# Fitting a minibinder to a nonpolar patch with a charged rim

A small nonpolar patch bordered by lysines and arginines poses an awkward chemical problem. A binder has to cover the patch while leaving nearby charges and backbone groups with partners, whether from water or from its own atoms. The target here, an exosome protein from unclassified Candidatus Hadarchaeia (possibly just one domain of it), presented such a site. All structures and binding effects below came from prediction, not measurement.

Target sequence: MKTEKFPFRSAIISTLVHATEDERKVLRSLQTLCPGEIKVRRQVLKGHYGNPITSLSFSIKQRGLLRELWSGIAEKLKKEDMERLSSIAPERIDEDCRFYLRFDKQMAYAGLLSLAESGDVVHVRFKVSAFPSKREVALKLVKEFIEETLKNMEKKREHA

Starting 64-residue minibinder: MSEEEAKELLRKFLGALGFNAEKIIEELKRMSPEEKERYKERIRREAKDPYDKEYVEFAEEFLA

A model of the two together, with the target as the first chain:
Amino acid sequence: MKTEKFPFRSAIISTLVHATEDERKVLRSLQTLCPGEIKVRRQVLKGHYGNPITSLSFSIKQRGLLRELWSGIAEKLKKEDMERLSSIAPERIDEDCRFYLRFDKQMAYAGLLSLAESGDVVHVRFKVSAFPSKREVALKLVKEFIEETLKNMEKKREHA
Amino acid sequence: MSEEEAKELLRKFLGALGFNAEKIIEELKRMSPEEKERYKERIRREAKDPYDKEYVEFAEEFLA
Repeated sequence: MKTEKFPFRSAIISTLVHATEDERKVLRSLQTLCPGEIKVRRQVLKGHYGNPITSLSFSIKQRGLLRELWSGIAEKLKKEDMERLSSIAPERIDEDCRFYLRFDKQMAYAGLLSLAESGDVVHVRFKVSAFPSKREVALKLVKEFIEETLKNMEKKREHA
Repeated sequence: MSEEEAKELLRKFLGALGFNAEKIIEELKRMSPEEKERYKERIRREAKDPYDKEYVEFAEEFLA
């Protein structure tokens, strides 16, 4: 019997490299979210205007690495942003039980995470293990998990 | 080196990459002394290539 409710089954983390950007620096932004040694997939895309855009991504299906991904987000994201995440979660979960986060790409280069609504971002998409597979079930699981994360952050601060 | 000199070096480094450095610099300035020490230790630990290590040097000088 499980005594802990970790709600994510997989994740895809991705960002775009625009023609004017240094790809190695954008890769660094993506790697701020990367737990351990994971191979980054690189794909060159055609833009509608002929300007090339490169997609950099990695995916995680291993439970231990997924926990490390989330733990890293909690460590690098400001507490205020974690608190705000619970309130915006309803807007970030789709009918396929996917949970979406977007982080400022420039801040991520510096190893800092800051929530972004749009623009030039590092995208994180979690698949939520909802049973039954309904959005409202996924939302409940994600909100509960965010609350548990916030409680653990408070305990860690007290122990410091 | 002075704080302004260290800031301009960091700004130049980030700007050469096409980034607007101001958001990053402002966040680094808002850190408490304890936050600065934790951040420096973390970026030092996570640096893997020469560009990462160069960023660490500029950031550490700015945060000194």

At the start, the binder's Phe13, Leu14, Phe19 and Tyr55 gathered around target Tyr109, while its Ile24 lay against target Gln106, Met107 and Ala110. At the rim, binder Lys23 formed a salt bridge with target Asp104, and binder Glu46 paired with target Arg28 and Lys76. A script chose the swaps, making each mutant from the best design so far.

## 1. L17E + R42S

L17E + R42S left predicted binding about the same. In the starting binder, Leu17 touched target Asp22 and Lys25, while Arg42 hydrogen-bonded to the backbone of target Gly111 and sat near the like-charged Lys76. The mutant could not be placed reliably, so its contacts offered no explanation. The starting design stayed.

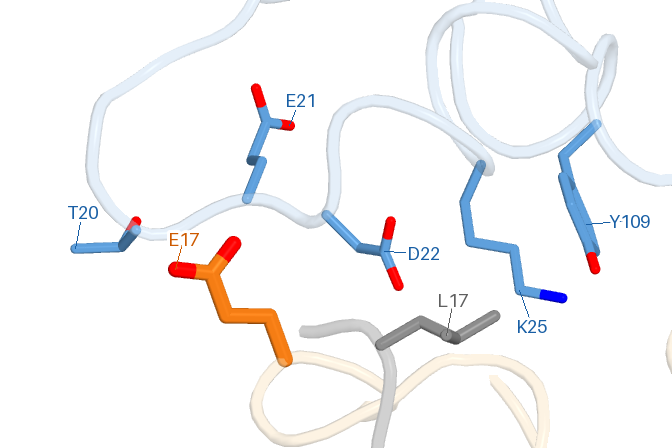
L17E is overlaid on the earlier pose, with the old side chain gray, the new one orange, and target residues including Asp22, Lys25 and Tyr109 blue. Each close-up shows one of several predicted models, with close polar atoms joined by dashes; only those that persist from model to model count as bonds in the text.

## 2. F13H + D49Y

F13H + D49Y made a far better predicted binder, and both swaps were kept. In helix 1, His13 preserved phenylalanine's packing against target Tyr109 and added a hydrogen bond to it, as a polar ring can, while its backbone bonded to target Lys25. Loop residue Asp49 had lacked a steady contact, and Tyr49 only grazed target Gln31. Either swap could have driven the gain.

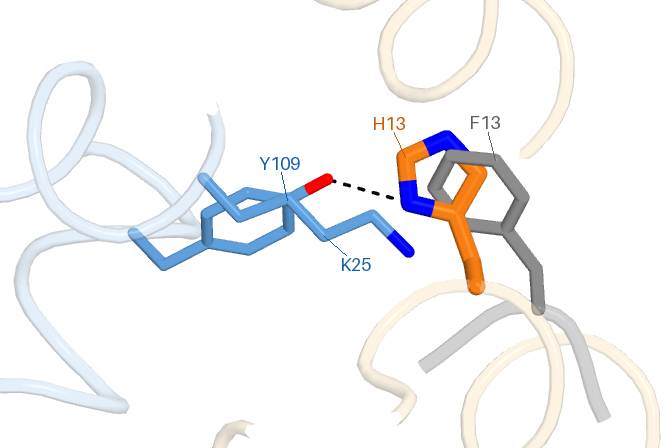
F13H is shown beside target Lys25 and Tyr109.

## 3. E46P + Y51F

The loop swaps E46P + Y51F were computed to be favorable and were carried forward. Pro46 gave up a salt bridge to target Lys76. Tyr51 had rested on target Arg24, whereas Phe51 lay against Arg28, Ala110 and Gly111, and nearby binder Tyr49 now reached target Leu27. Shedding the hydroxyl may have let the ring settle on a less polar surface, though proline could also have reshaped the loop.

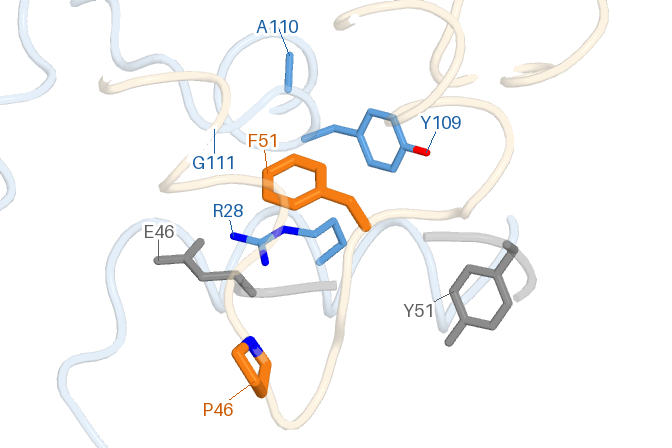
Y51F and E46P appear with target Arg28, Tyr109, Ala110 and Gly111, the old binder overlaid on the new pose.

## 4. F19L + Y49N

F19L + Y49N was predicted to diminish binding and was dropped. The backbone of binder Phe19 had bonded to target Gln106, which Leu19 merely brushed. Asn49 still hydrogen-bonded to target Arg28 and Gln31 but lost tyrosine's contact with target Leu27. Both loops gave up a ring, so reduced packing was a plausible cause.

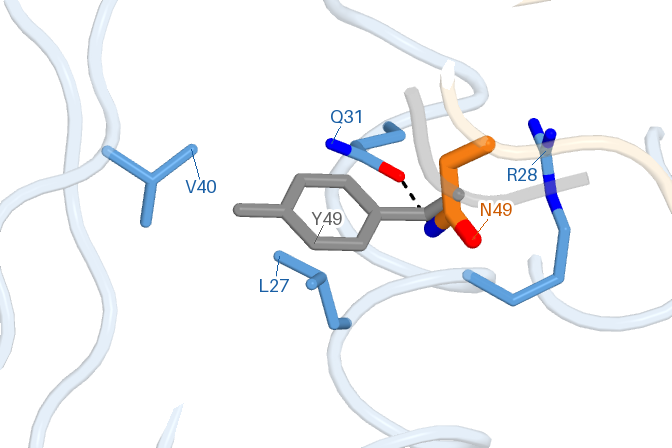
Y49N is drawn with target Leu27, Arg28 and Gln31.

## 5. I24T + R30F

I24T + R30F, both in helix 2, gave a far poorer predicted binder. Thr24 exchanged isoleucine's packing on target Ala110 for a hydrogen bond to Gln106. Phe30 lost arginine's salt bridge with target Glu80 and found no steady partner. The pair put a polar group on the patch and a nonpolar one at the rim, probably a mismatch in both places.

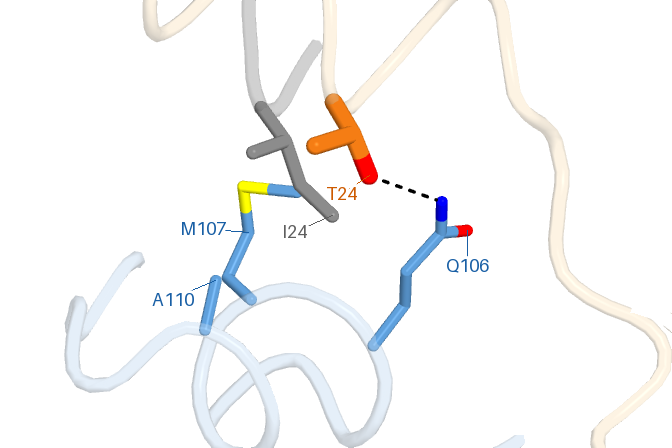
I24T is shown near target Gln106, Met107 and Ala110.

## 6. I24S

On its own, I24S was computed to be strongly unfavorable. Ser24 lost the contact with target Ala110 and only skimmed Gln106, Met107 and Leu112, while binder Tyr55 also came away from Ala110. This single swap isolated the importance of position 24, where serine was probably too small and polar to cover the patch.

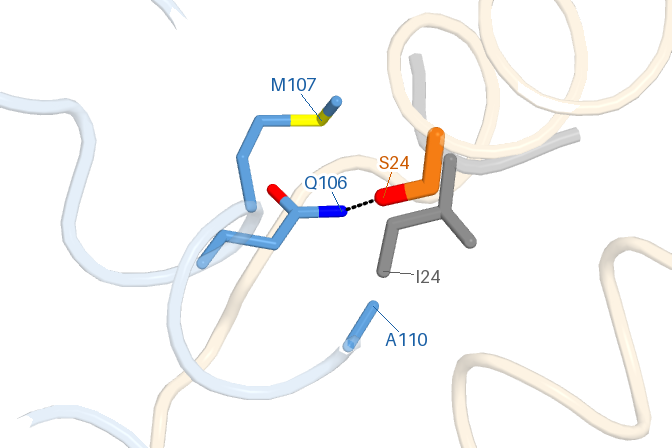
Target Gln106, Met107 and Ala110 are drawn around I24S.

## 7. I24L + Y49D

The I24L + Y49D mutant was a poorer predicted binder. Leu24 kept the contact with target Ala110 and added Met107. Asp49 still touched target Leu27 and Gln31, although its backbone no longer bonded to Gln31, and binder Ala47 lost its contact there too. These mixed changes did not clearly explain the decline.

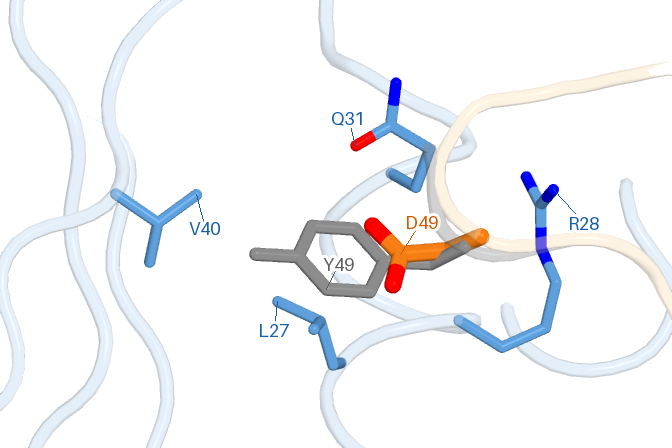
Y49D appears alongside target Leu27, Arg28 and Gln31.

## 8. F19L + Y39E

F19L + Y39E was predicted to diminish binding sharply, and no dependable pose emerged. Beforehand, binder Phe19 had made a backbone bond to target Gln106. Tyr39, in helix 3, had packed against target Leu112 and hydrogen-bonded to the Ala110 backbone. Glutamate would be ill suited to either of tyrosine's jobs, though its share of the loss was not isolated.

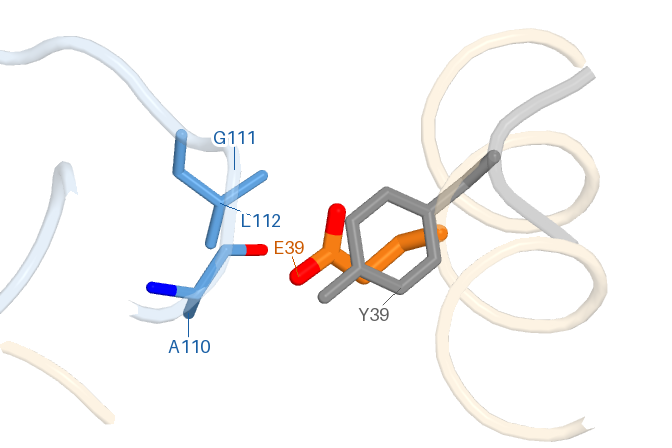
Y39E is laid onto the earlier pose beside target Ala110, Gly111 and Leu112.

## 9. K7E

K7E was predicted to boost binding greatly, giving a new best design so far. Neither lysine nor glutamate at this helix 1 position touched the target steadily. Elsewhere, binder Phe19 gained packing on target Tyr109 and binder Ile24 on target Met107, while the binder's His13 and Asn20 lost hydrogen bonds. Direct contacts did not explain the gain. Reversing the charge may have improved long-range attraction to the basic rim, or steadied the binder's fold.

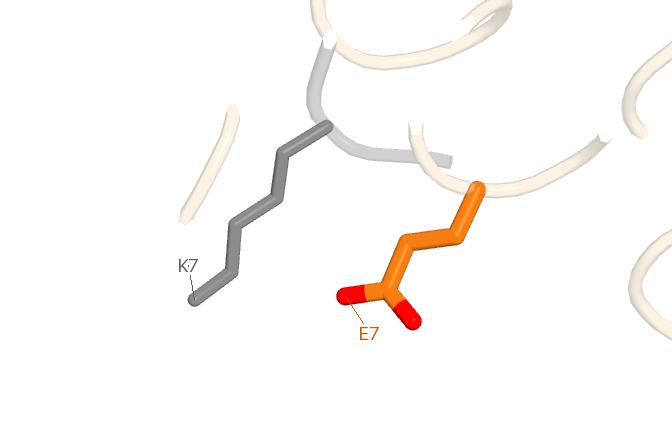
K7E is shown with the old binder overlaid on the new pose and no target residue close enough to draw.

## 10. E27H

E27H was computed to be unfavorable and was not kept. In helix 2, Glu27 had lain against target Lys78, Met107 and Leu112, and His27 no longer reached Lys78. The salt bridge from binder Arg30 to target Glu80 also vanished. A compact ring may have spanned patch and rim less well than a flexible chain.

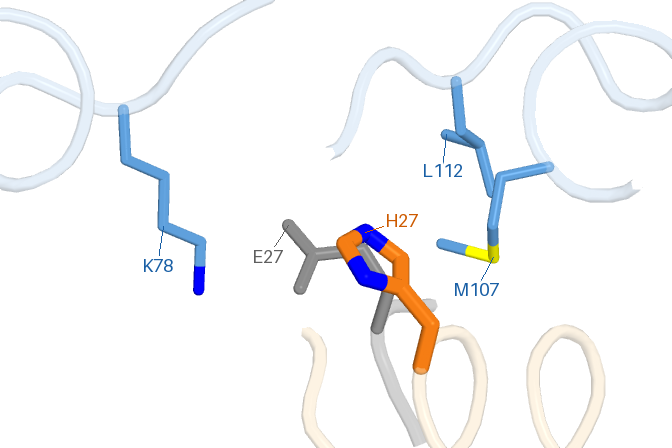
E27H is drawn beside target Lys78, Met107 and Leu112.

## 11. F19L + Y39A

F19L + Y39A produced a poorer predicted binder. Leu19 touched target Gln106 and Tyr109 as phenylalanine had, but Ala39 lost both the bond to the target's Ala110 backbone and the packing on Leu112. The contacts pointed toward the missing tyrosine, although leucine could also have fitted less snugly.

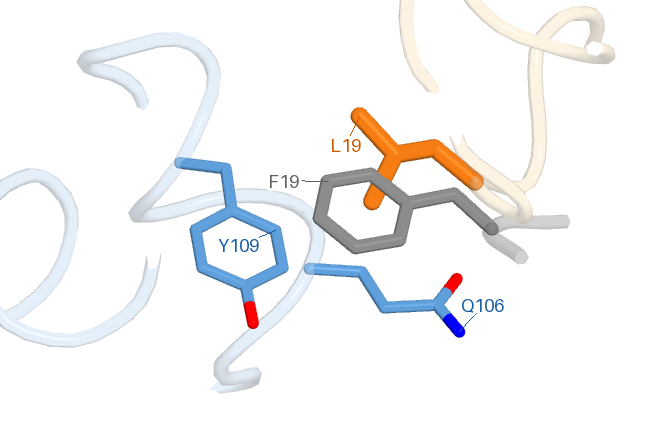
F19L appears with target Gln106 and Tyr109.

## 12. K23R + K48N

Binding was predicted to diminish with K23R + K48N. In helix 2, Arg23 kept the salt bridge to target Asp104 but lost lysine's packing on Gln106 and Met107. Loop residue Lys48 had hardly met the target, whereas Asn48 hydrogen-bonded to target Gln31 and Cys34. The added bonds did not secure a gain, perhaps because the carbon chain of Lys23 mattered alongside its charge.

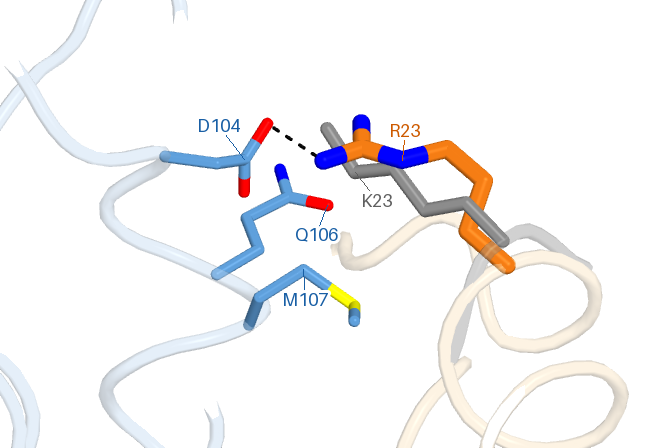
K23R is shown with target Asp104, Gln106 and Met107.

## 13. K23F + Y49N

K23F + Y49N was computed to be highly unfavorable. Phe23 could not replace lysine's salt bridge to target Asp104 and made only glancing contact with Met107. Asn49 again lost the packing on target Leu27. Removing a charge pair at one edge and nonpolar contact at another probably compounded the cost.

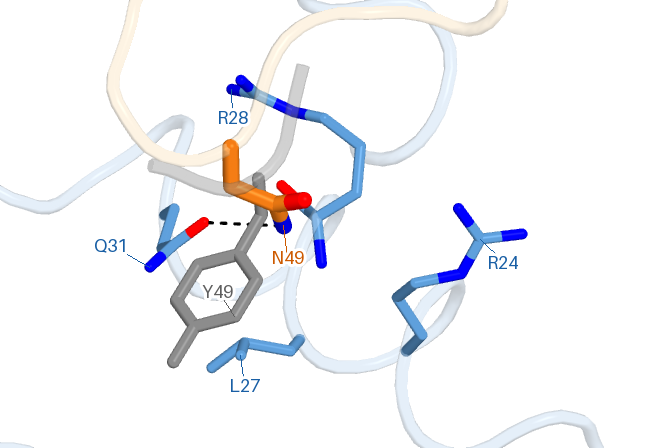
Y49N is drawn among target Arg24, Leu27, Arg28 and Gln31.

## 14. L17F + R30M

L17F + R30M was a much poorer predicted binder. In helix 1, Phe17 met target Lys25 and Tyr109 just as leucine had, so its bulk brought no new partner. Met30 lost the salt bridge to target Glu80. The parallel with mutant 5 suggested that Arg30 was useful despite nearby target Lys78, though it was never swapped alone.

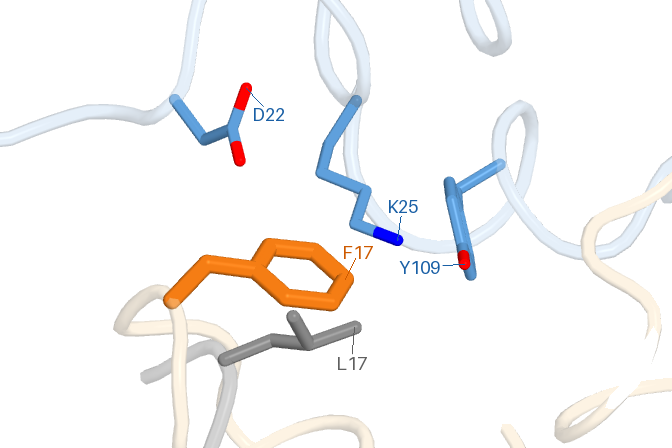
L17F appears next to target Asp22, Lys25 and Tyr109.

## 15. I24S + Y49N

I24S + Y49N was predicted to diminish binding severely, and the mutant's placement was uncertain. It removed the isoleucine that had covered target Met107 and Ala110 and the tyrosine that had reached target Leu27. The result agreed with that of I24S alone.

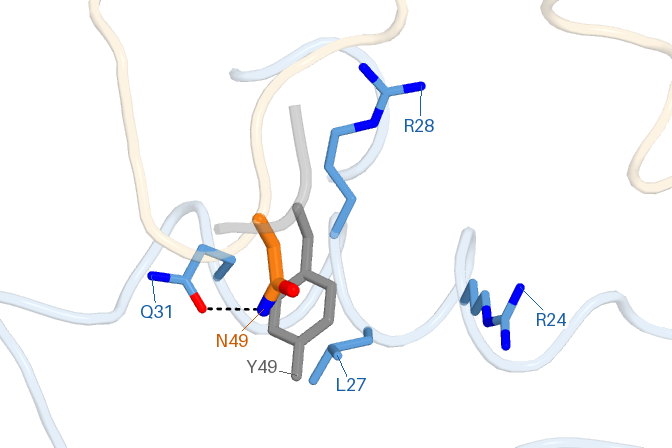
Target Arg24, Leu27, Arg28 and Gln31 are shown with Y49N.

## 16. E27R + F51W

E27R + F51W gave a better predicted binder, and both swaps were adopted. Arg27 retained glutamate's packing on target Lys78, Met107 and Leu112 while adding hydrogen bonds to the backbone of Lys76 and Leu113. Trp51 kept phenylalanine's contacts with target Arg28 and Ala110, exchanged Gly111 for Tyr109, and bonded to the Tyr109 backbone. Both side chains supplied donors that their predecessors lacked, a plausible benefit, but neither could be credited separately.

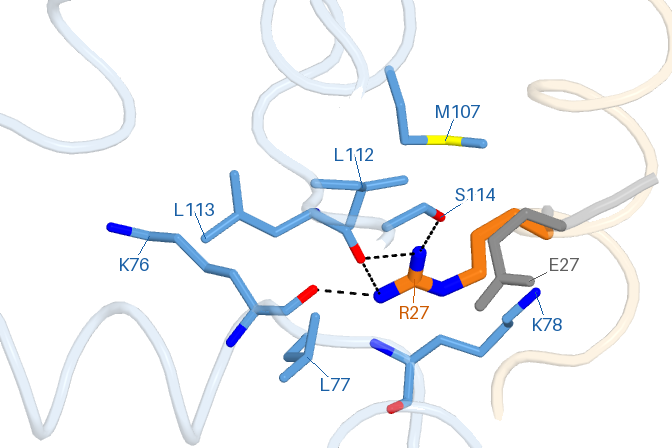
E27R is drawn with target Lys76, Lys78, Met107, Leu112 and Leu113.

## 17. I24F + A47I

I24F + A47I was computed to be very unfavorable, with no trustworthy pose to inspect. Binder Ile24 had fitted against target Met107 and Ala110, while the binder's Ala47 had lightly touched target Arg28 and Gln31 from its loop. Both swaps added bulk, so crowding was a possible cause.

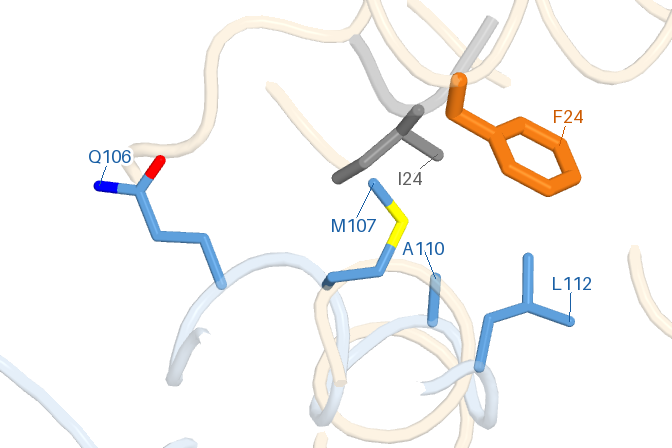
I24F is overlaid on the earlier pose near target Gln106, Met107, Ala110 and Leu112.

## 18. F19Y + R27N

F19Y + R27N made a far poorer predicted binder that could not be positioned with confidence. Tyr19 added a hydroxyl where phenylalanine had packed against target Gln106 and Tyr109. Asn27 was probably too short to reproduce arginine's bonds to the target backbone. Either change could have been responsible.

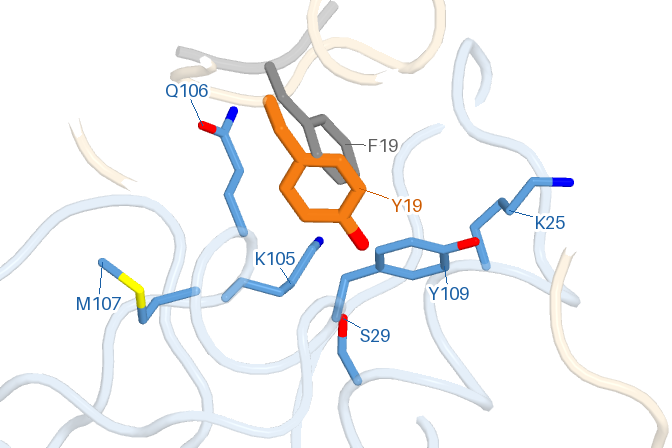
F19Y is laid onto the earlier pose beside target Lys25, Gln106 and Tyr109.

## The final design

Mutant 16 was the overall best, a far better predicted binder than the start, with a confidently modelled interface. It carried K7E + F13H + E27R + E46P + D49Y + Y51W, the last by way of phenylalanine.

Final sequence: MSEEEAEELLRKHLGALGFNAEKIIERLKRMSPEEKERYKERIRRPAKYPWDKEYVEFAEEFLA

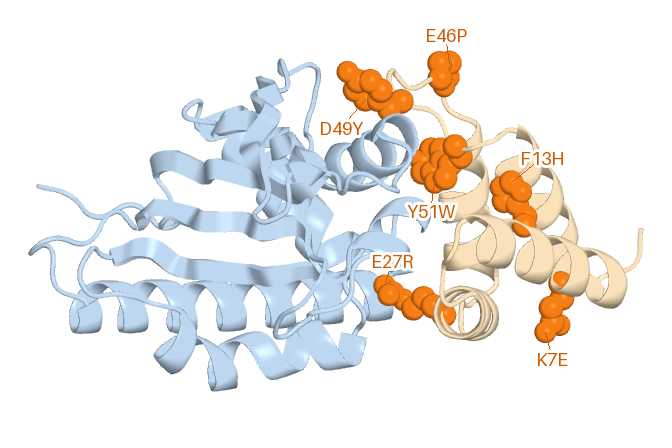
The whole final complex shows the target in pale blue, the binder in pale orange, and side chains that differ from the start as orange spheres.

## What this target wants from a binder

The predictions favor close nonpolar packing over target Met107, Tyr109, Ala110 and Leu112. Binder position 24 has the clearest case, with isoleucine preferred and serine alone very costly. The binder's Leu17, Phe19 and Tyr55 help enclose target Tyr109.

Around that core, they favor residues that both pack and hydrogen-bond. The binder's Arg27, Tyr39 and Trp51 reach the target's backbone, while Tyr49 covers target Leu27 and bonds to the target through its own backbone. At the rim, the favored design pairs binder Lys23, Arg30, Arg42 and Asp52 with target Asp104, Glu80, Glu75 and Lys25, respectively. Glutamate is also preferred to lysine at binder position 7, despite making no steady contact.

The predictions argue against small polar residues at binder position 24 and histidine at 27. More tentatively, because those swaps came in pairs, they discourage a bulky ring at 24, removing the rings at 19, 39 or 49, and putting nonpolar side chains in place of the salt bridges at 23 and 30.